Target, an SRPBCC domain-containing protein from Geomonas: MKMKPVTLETPLQTSFDRVAPLLADFSLYSQWNPVFPRVTPLGDDGRHDLVVHLPGMEIFHVTASLVTAEPGHVFWKSRLFFSGLLAWTFSCRIVTQASDRLLFQQRSEFTGLLAPLFCLALNRPAVSGLEELSRAVRRWGEKGNVRCLKC

Starting binder, a 125-residue nanobody (VHH): QVQLQESGGGLVQPGGSLRLSCAASGFTSTPAIMGWFRQAPGKEREFVAASRLRSGRTNYADSVKGRFTISTDNAKNTVYLQMNSLNSGDTAVYYCAAAMAKPPRVSSSRIYLYWGQGTQVTVSS

Folding the sequences together gives this model.
Amino acid sequence: MKMKPVTLETPLQTSFDRVAPLLADFSLYSQWNPVFPRVTPLGDDGRHDLVVHLPGMEIFHVTASLVTAEPGHVFWKSRLFFSGLLAWTFSCRIVTQASDRLLFQQRSEFTGLLAPLFCLALNRPAVSGLEELSRAVRRWGEKGNVRCLKC
Amino acid sequence: QVQLQESGGGLVQPGGSLRLSCAASGFTSTPAIMGWFRQAPGKEREFVAASRLRSGRTNYADSVKGRFTISTDNAKNTVYLQMNSLNSGDTAVYYCAAAMAKPPRVSSSRIYLYWGQGTQVTVSS
């Protein structure tokens, strides 16, 4: 079962080198990332515990597999319950456009039999979360030395 | 600010040995993976060795297996590359690199977020 993904694209007024580490260096997340304040590996197989804080919700945890972590790109995959029941993917990417302008792209998607329920319950908080991520990346890139990243 | 500083490069005769060091500073937490890459003039950067610091698991390029050994000194935040039985094909600039995430493959240069400036190793008679 396919549901419409939540997507957001945000122009950035900064250099790639300044913002590229933010997505793939999880030790920095507590300094800038209001949505994923902590990411902890669960071993050597790529599984991580993600602490998630969406606007208007209490903090919760997701176990996800890291598919990609590169400068300017992170991609998560999580299979919740058993196969076919619920899957979640989340990606963030910073791309350079032809004019050297940066674009921050985000995509969150639920699939599986339970996806309509999760999309219904989480749509507004997820959109708000992606907006908070965009603001946080933009703030960091605009030379703001953000002392209290989440407060 | 994160810094990786390589040392220990130099000129060596074929069959000789060198030990490279990489001192890591400025990290807010220990890197997940430390790796060594090398680049000969006119060639692409290639993987040499990596260590997953938590488990101690190591990976080596086929061209260096049995001759090179990666090791770590956690008390000094330092990673070493012991290079034995050197030959002219090992001549390159050697780079230390750090990944702050644990993807399943360690040999891709794309996962390494921080890089040192490099140290020259030259094997010549």

The site combined a helical stretch of the target around Ala24 to Ser27, a loop carrying the acidic Asp44, and strand residues including Pro41 and Leu66 to Glu70. Numbering ran sequentially along each chain, without an antibody scheme. All structures were modeled and every verdict on binding was a prediction drawn from them, with nothing measured.

At the start, the binder's CDR3 supplied most of the interface. Its Met100 and Tyr114 met target Asp25, Ala101 lay against target Phe26, Lys102 reached target Pro41 and Asp44, Arg110 rested on target Glu70, and Leu113 covered target Ala24, Asp25 and Pro71. In CDR2, Arg52 and Ser55 engaged target Asp44, while Thr28 in CDR1 hydrogen-bonded to target Ser27.

Round 1 applied Pro103→Tyr to the starting binder and yielded a far looser predicted binder. The CDR3 proline had only grazed target Leu66, and with tyrosine the nanobody could not be placed reliably on the target. The aromatic ring may have been too bulky beside that strand. The starting design remained the baseline.

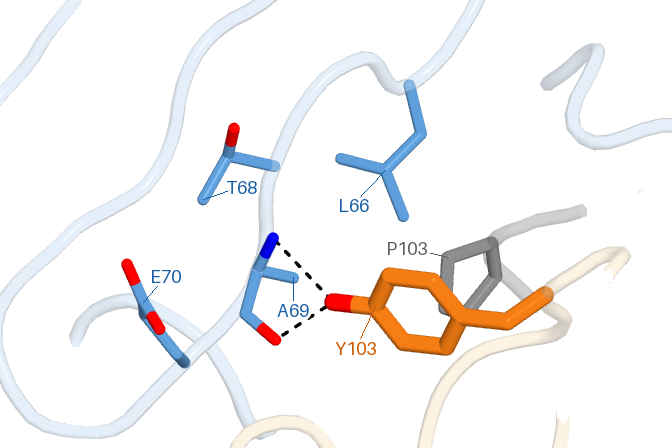
Pro103→Tyr near target Leu66, Thr68, Ala69 and Glu70, with the old side chain in gray, the new one in orange and target residues in blue. In every panel, a dashed line is a polar contact in that particular model; the text counts only contacts that most of the models share.

In round 2, the Pro103→Leu variant's predicted engagement with the target intensified. Where proline had brushed target Leu66, leucine packed against both Leu66 and Ala69. A flexible aliphatic side chain apparently had the reach and shape to cover this nonpolar patch. The variant became the baseline.

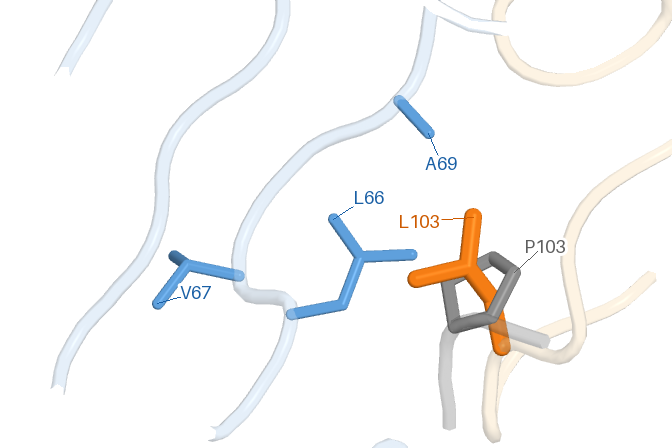
Pro103→Leu beside target Leu66, Val67 and Ala69.

Round 3 checked Leu113→Phe in silico, and it looked like a large downgrade. This CDR3 leucine had been nestled among target Ala24, Asp25, Glu70 and Pro71, whereas the phenylalanine variant had no dependable binding orientation. Both residues are hydrophobic, so size or shape was the likelier problem. Leu113 stayed.

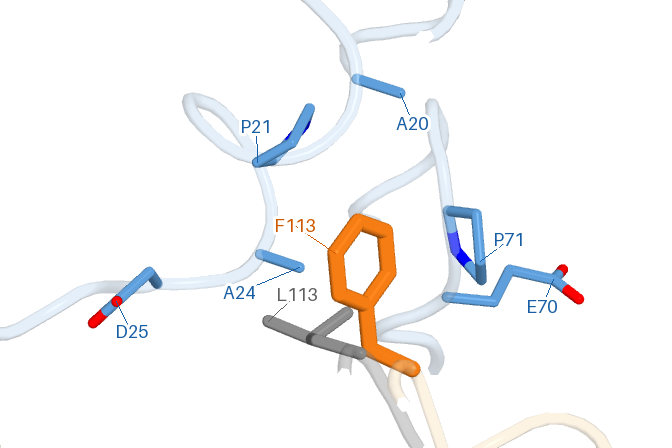
Leu113→Phe among target Ala24, Asp25, Glu70 and Pro71.

Leu103→Thr, applied to the baseline in round 4, yielded a looser binder in the model. Threonine kept the contact with target Leu66 but gave up target Ala69. The shorter, more polar side chain probably covered less of the nonpolar patch, and leucine was retained.

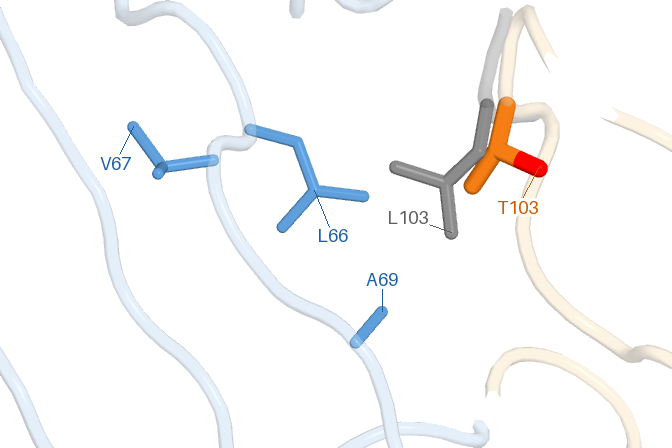
Leu103→Thr with target Leu66, Val67 and Ala69.

In round 5, computed engagement strengthened for the Leu53→Pro variant. Neither residue at this CDR2 position made a lasting contact with the target, so the contacts did not explain the gain. Proline restricts the backbone and may have steadied the loop that faces target Asp44. Pro53 joined Leu103 in the baseline.

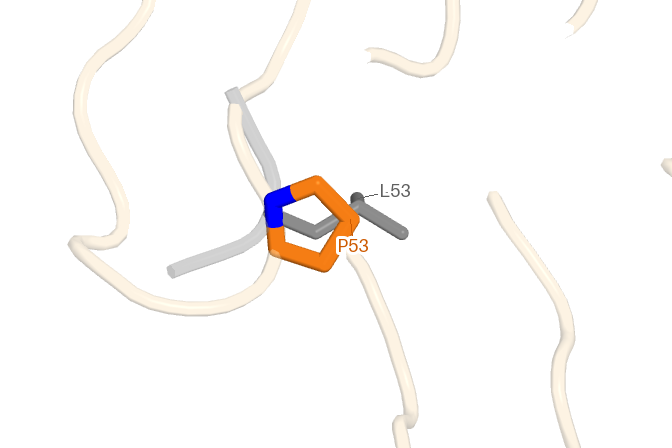
Leu53→Pro, with no target residue near enough to be drawn.

Round 6 modeled Met100→His, which looked like a severe downgrade. Histidine lay against target Asp25 as the CDR3 methionine had, but binder Arg110 lost its packing against target Glu70. A rigid, polar ring in place of a pliable chain may have disturbed how the loop sat. Met100 was kept.

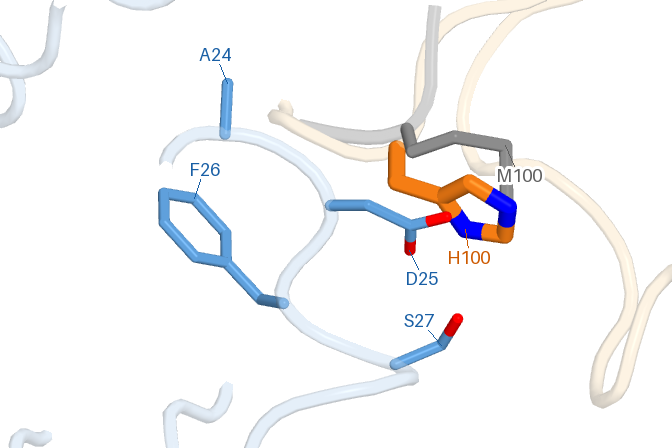
Met100→His next to target Ala24, Asp25, Phe26 and Ser27.

Round 7 applied Ser55→Pro + Leu103→Lys and produced a binder predicted to be much looser. In the baseline, Ser55 only skimmed target Asp44, while Leu103 covered target Leu66 and Ala69. The double variant gave no trustworthy complex. A charge on the nonpolar patch or a second proline in CDR2 could have been responsible, but their effects could not be separated. Neither was kept.

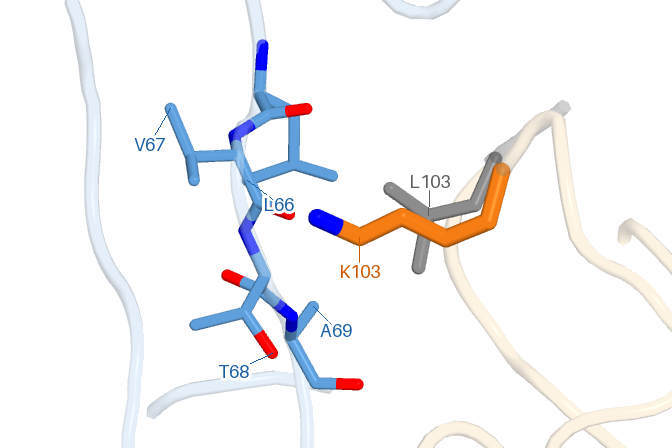
Leu103→Lys, laid onto the earlier design's pose, near target Leu66, Val67, Thr68 and Ala69.

In round 8, the Leu113→Glu variant's predicted engagement faded sharply. Leucine had packed against target Ala24, Asp25, Glu70 and Pro71, and no reliable arrangement emerged with glutamate. Placing a carboxylate between two acidic target residues plausibly added repulsion while removing hydrophobic contact. The baseline stood.

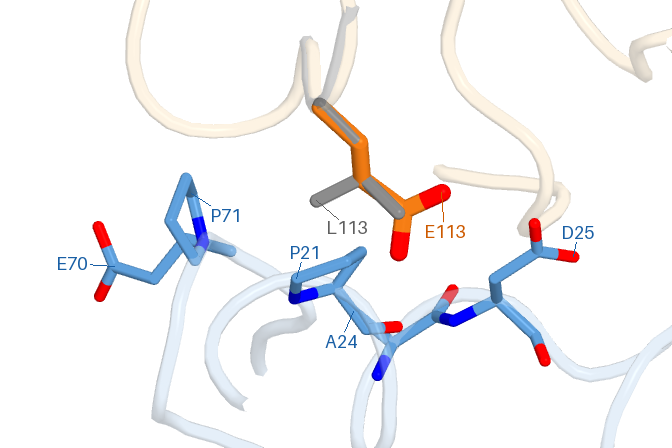
Leu113→Glu, superimposed on the earlier design's pose, with target Ala24, Asp25, Glu70 and Pro71.

Round 9 checked Ser29→Gly + Lys102→His in silico, and the pair looked like a large upgrade. Position 29 in CDR1 stayed in glancing contact with target Ser27. In CDR3, histidine preserved lysine's packing against target Pro41 but gave up its salt bridge to target Asp44.

Elsewhere, binder Thr28 settled against target Ser27, binder Ser55 regained a hydrogen bond to target Asp44, and binder Leu103 extended to target Thr68, although binder Leu113 left target Glu70. This suggested a modest reseating of the loops that outweighed the lost charge pair. Neither replacement could be credited alone, and both entered the baseline.

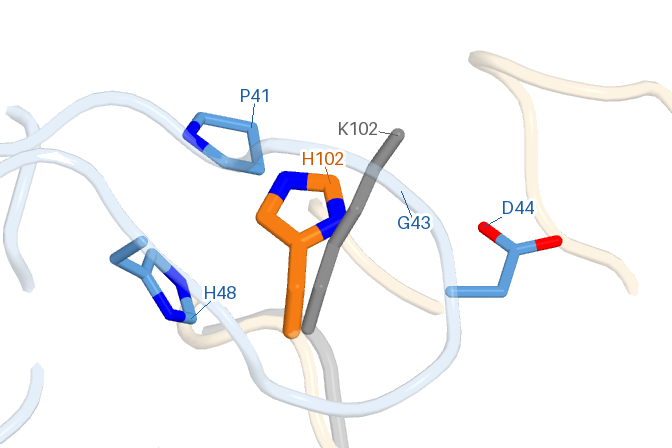
Lys102→His alongside target Pro41, Gly43, Asp44 and His48.

Ser55→Leu, applied in round 10, yielded a looser predicted binder. Serine's hydrogen bond to target Asp44 gave way to simple packing. Binder Leu113 recovered target Glu70, but binder Leu103 lost target Thr68. A hydrocarbon was probably a poorer neighbor for the carboxylate than a small hydroxyl, and Ser55 stayed.

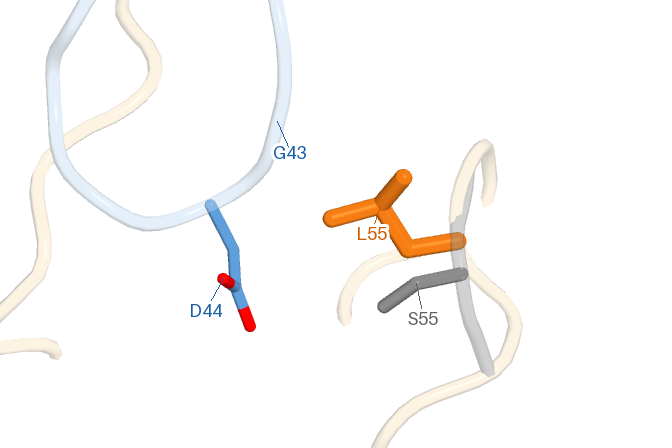
Ser55→Leu beside target Gly43 and Asp44.

In round 11, the Ala101→Met variant's modeled engagement weakened. The CDR3 alanine had rested only on target Phe26, while methionine also reached target Ala24, Leu66, Ala69 and Val74. However, the salt bridge that binder Arg52 made with target Asp44 in the baseline disappeared. Accommodating the longer chain may have shifted the binder at a cost greater than the added packing repaid. Ala101 was retained.

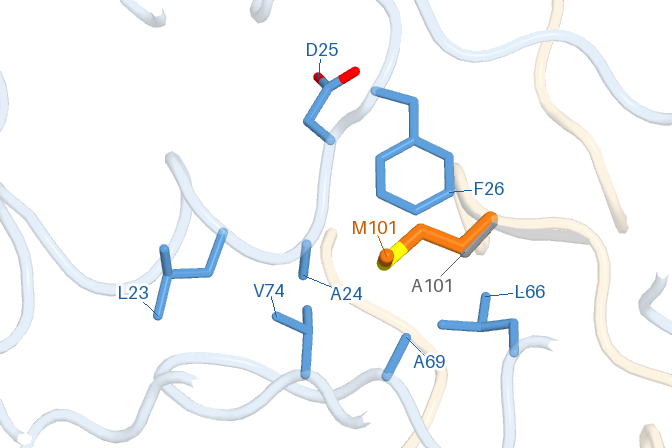
Ala101→Met among target Ala24, Phe26, Leu66, Ala69 and Val74.

Round 12 modeled Ser55→Arg + Ile111→Leu, which looked like a major downgrade. Arginine exchanged the hydrogen bond to target Asp44 for a salt bridge and packed against target Gly43 and Asp44. Position 111 in CDR3 remained marginal, grazing target Ala69 before and Thr68, Ala69 and Glu70 afterward. Binder Leu103 lost target Thr68. The contacts did not account for so large a drop or show which replacement caused it, and both were discarded.

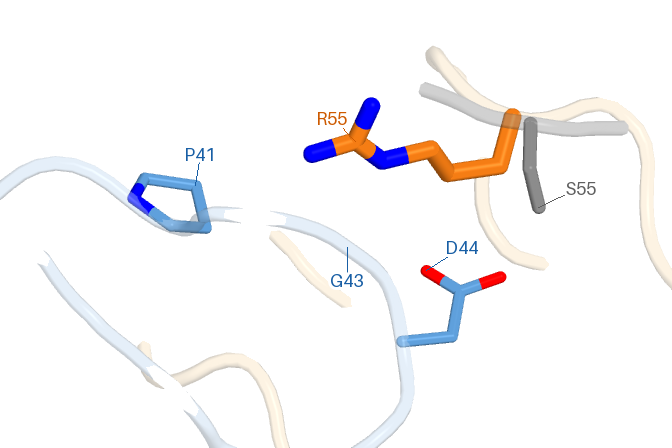
Ser55→Arg near target Pro41, Gly43 and Asp44.

Round 13 applied Ser55→Asn + Leu113→Phe and yielded a far looser binder by prediction. Asparagine preserved the hydrogen bond to target Asp44, but phenylalanine held only target Pro71, losing Ala24 and Asp25. Packing also lapsed between binder Thr28 and target Ser27, and between binder Leu103 and target Thr68. Round 3 made phenylalanine the likelier cause, without clearing asparagine. The baseline was unchanged.

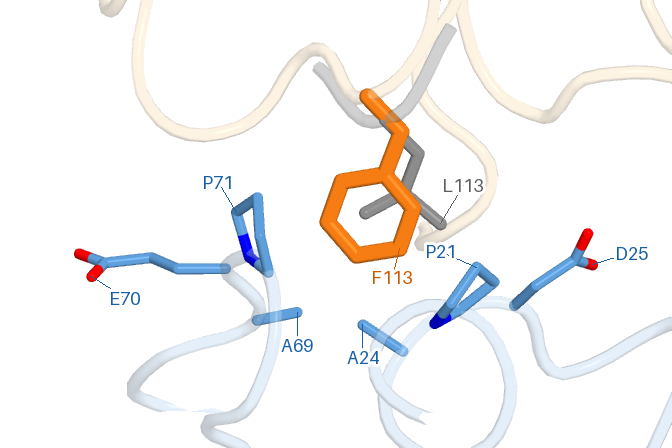
Leu113→Phe with target Pro21, Ala24, Asp25, Ala69, Glu70 and Pro71.

In round 14, the Arg54→Tyr variant's predicted engagement remained about steady. The CDR2 arginine had just brushed target Pro41, and tyrosine made no persistent contact. The side chain seemed to contribute little either way, and Arg54 stayed.

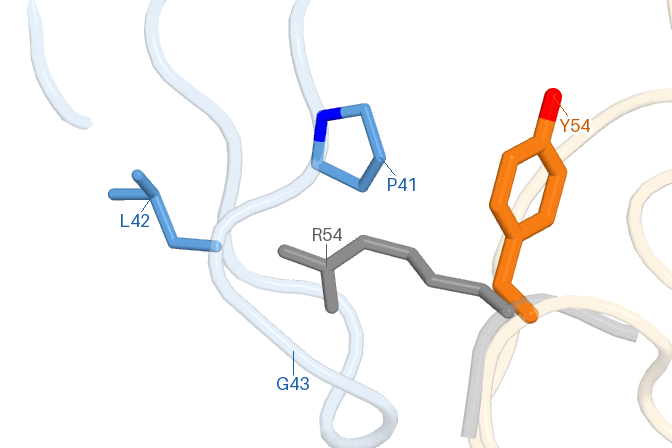
Arg54→Tyr near target Pro41, Leu42 and Gly43.

Round 15 checked Arg54→Ser + Ala101→Trp in silico, and the pair looked like a steep downgrade. Position 54 traded a faint contact with target Pro41 for one with target Asp44. Tryptophan spread beyond target Phe26 to Ala24, Leu66, Ala69, Glu70 and Val74. New hydrogen bonds involving the backbone linked binder Gly29 to target Ser27 and binder His102 to target Gly46.

Meanwhile, binder Ser55 lost its hydrogen bond to target Asp44, and binder Thr28 and Leu103 lost their packing against target Ser27 and Thr68, respectively. As in round 11, bulk at 101 may have displaced the binder, though tryptophan was not tested alone. Neither replacement was kept.

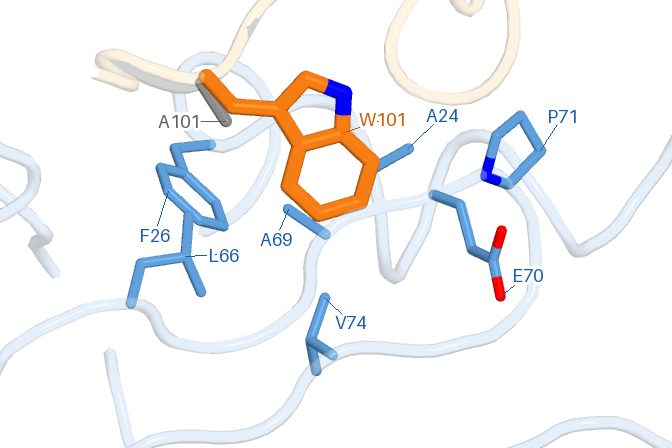
Ala101→Trp among target Ala24, Phe26, Leu66, Ala69, Glu70 and Val74.

Thr28→His, applied in round 16, yielded a binder predicted to be roughly equivalent to the baseline. This CDR1 position moved its packing from target Ser27 to the neighboring Leu28. One contact on the helix apparently substituted for the other, and Thr28 was retained.

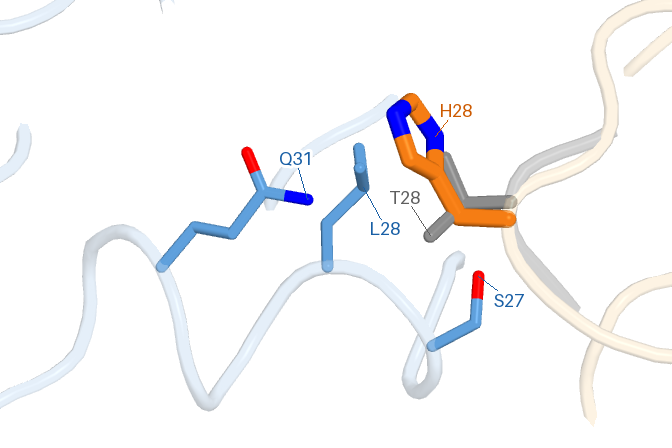
Thr28→His beside target Ser27, Leu28 and Gln31.

In round 17, the Tyr114→Ser variant's computed engagement faded. The CDR3 tyrosine had hydrogen-bonded to target Asp25, whereas serine found no stable partner, presumably because its hydroxyl could not reach as far. Binder Thr28 also lost its packing against target Ser27, and binder Arg52 its salt bridge to target Asp44. Tyr114 stayed.

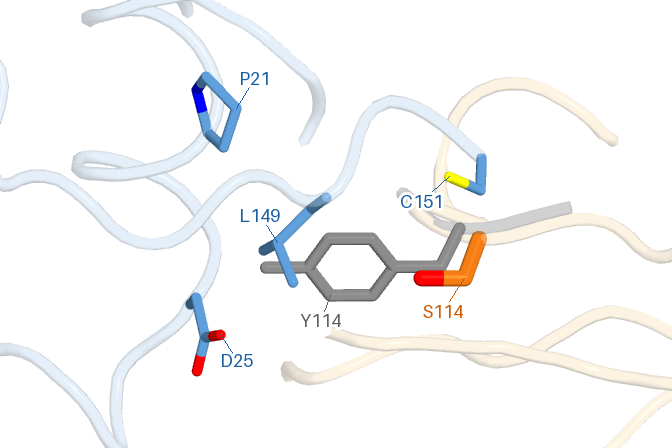
Tyr114→Ser with target Pro21, Asp25, Leu149 and Cys151.

Round 18 modeled Leu113→Ala, which looked like a downgrade. Leucine had covered target Ala24, Asp25 and Pro71, while alanine scarcely reached Pro71. A methyl group was probably too small to fill that space, and leucine was kept.

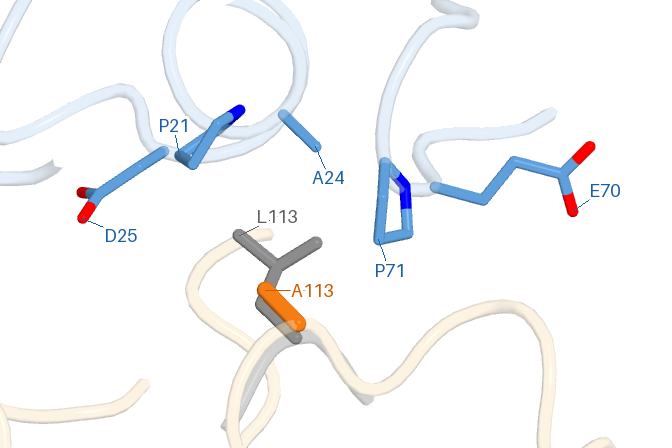
Leu113→Ala near target Ala24, Asp25, Glu70 and Pro71.

The best design was the baseline set in round 9, which carried Ser29→Gly + Leu53→Pro + Lys102→His + Pro103→Leu. It was predicted to bind far better than the starting nanobody, and its interface was modeled with confidence.

Its sequence: QVQLQESGGGLVQPGGSLRLSCAASGFTGTPAIMGWFRQAPGKEREFVAASRPRSGRTNYADSVKGRFTISTDNAKNTVYLQMNSLNSGDTAVYYCAAAMAHLPRVSSSRIYLYWGQGTQVTVSS

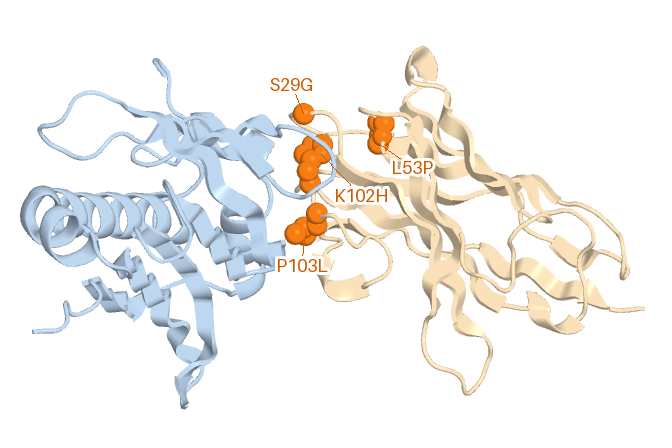
The whole final complex, with the target in pale blue, the binder in pale orange and the side chains that differ from the start as orange spheres.

Overall, the predictions favored medium-sized aliphatic side chains at two CDR3 positions: Leu103 against target Leu66, Thr68 and Ala69, and Leu113 against target Ala24, Asp25 and Pro71. Along the target helix, they favored a flexible Met100 and a long hydrogen-bond donor, Tyr114, at target Asp25, with a small Ala101 at target Phe26. Target Asp44 was best served by the binder's small, polar Ser55, accompanied in the final model by salt bridges from binder Arg52 and Arg57. Binder Pro104 and Arg110 added packing against target Asp45 and Glu70, respectively, but were never varied. Binder Pro53 helped without steady target contact, and His102, on target Pro41, was favored as a pair with Gly29. Binder positions 28 and 54 each tolerated the replacement tried there alone.

The predictions argued against aromatic or shorter side chains in place of binder Leu103 and Leu113, an acid at 113, histidine at 100, leucine at 55 and serine at 114. They also disfavored enlarging Ala101, where added contacts came with losses elsewhere and weaker predicted binding.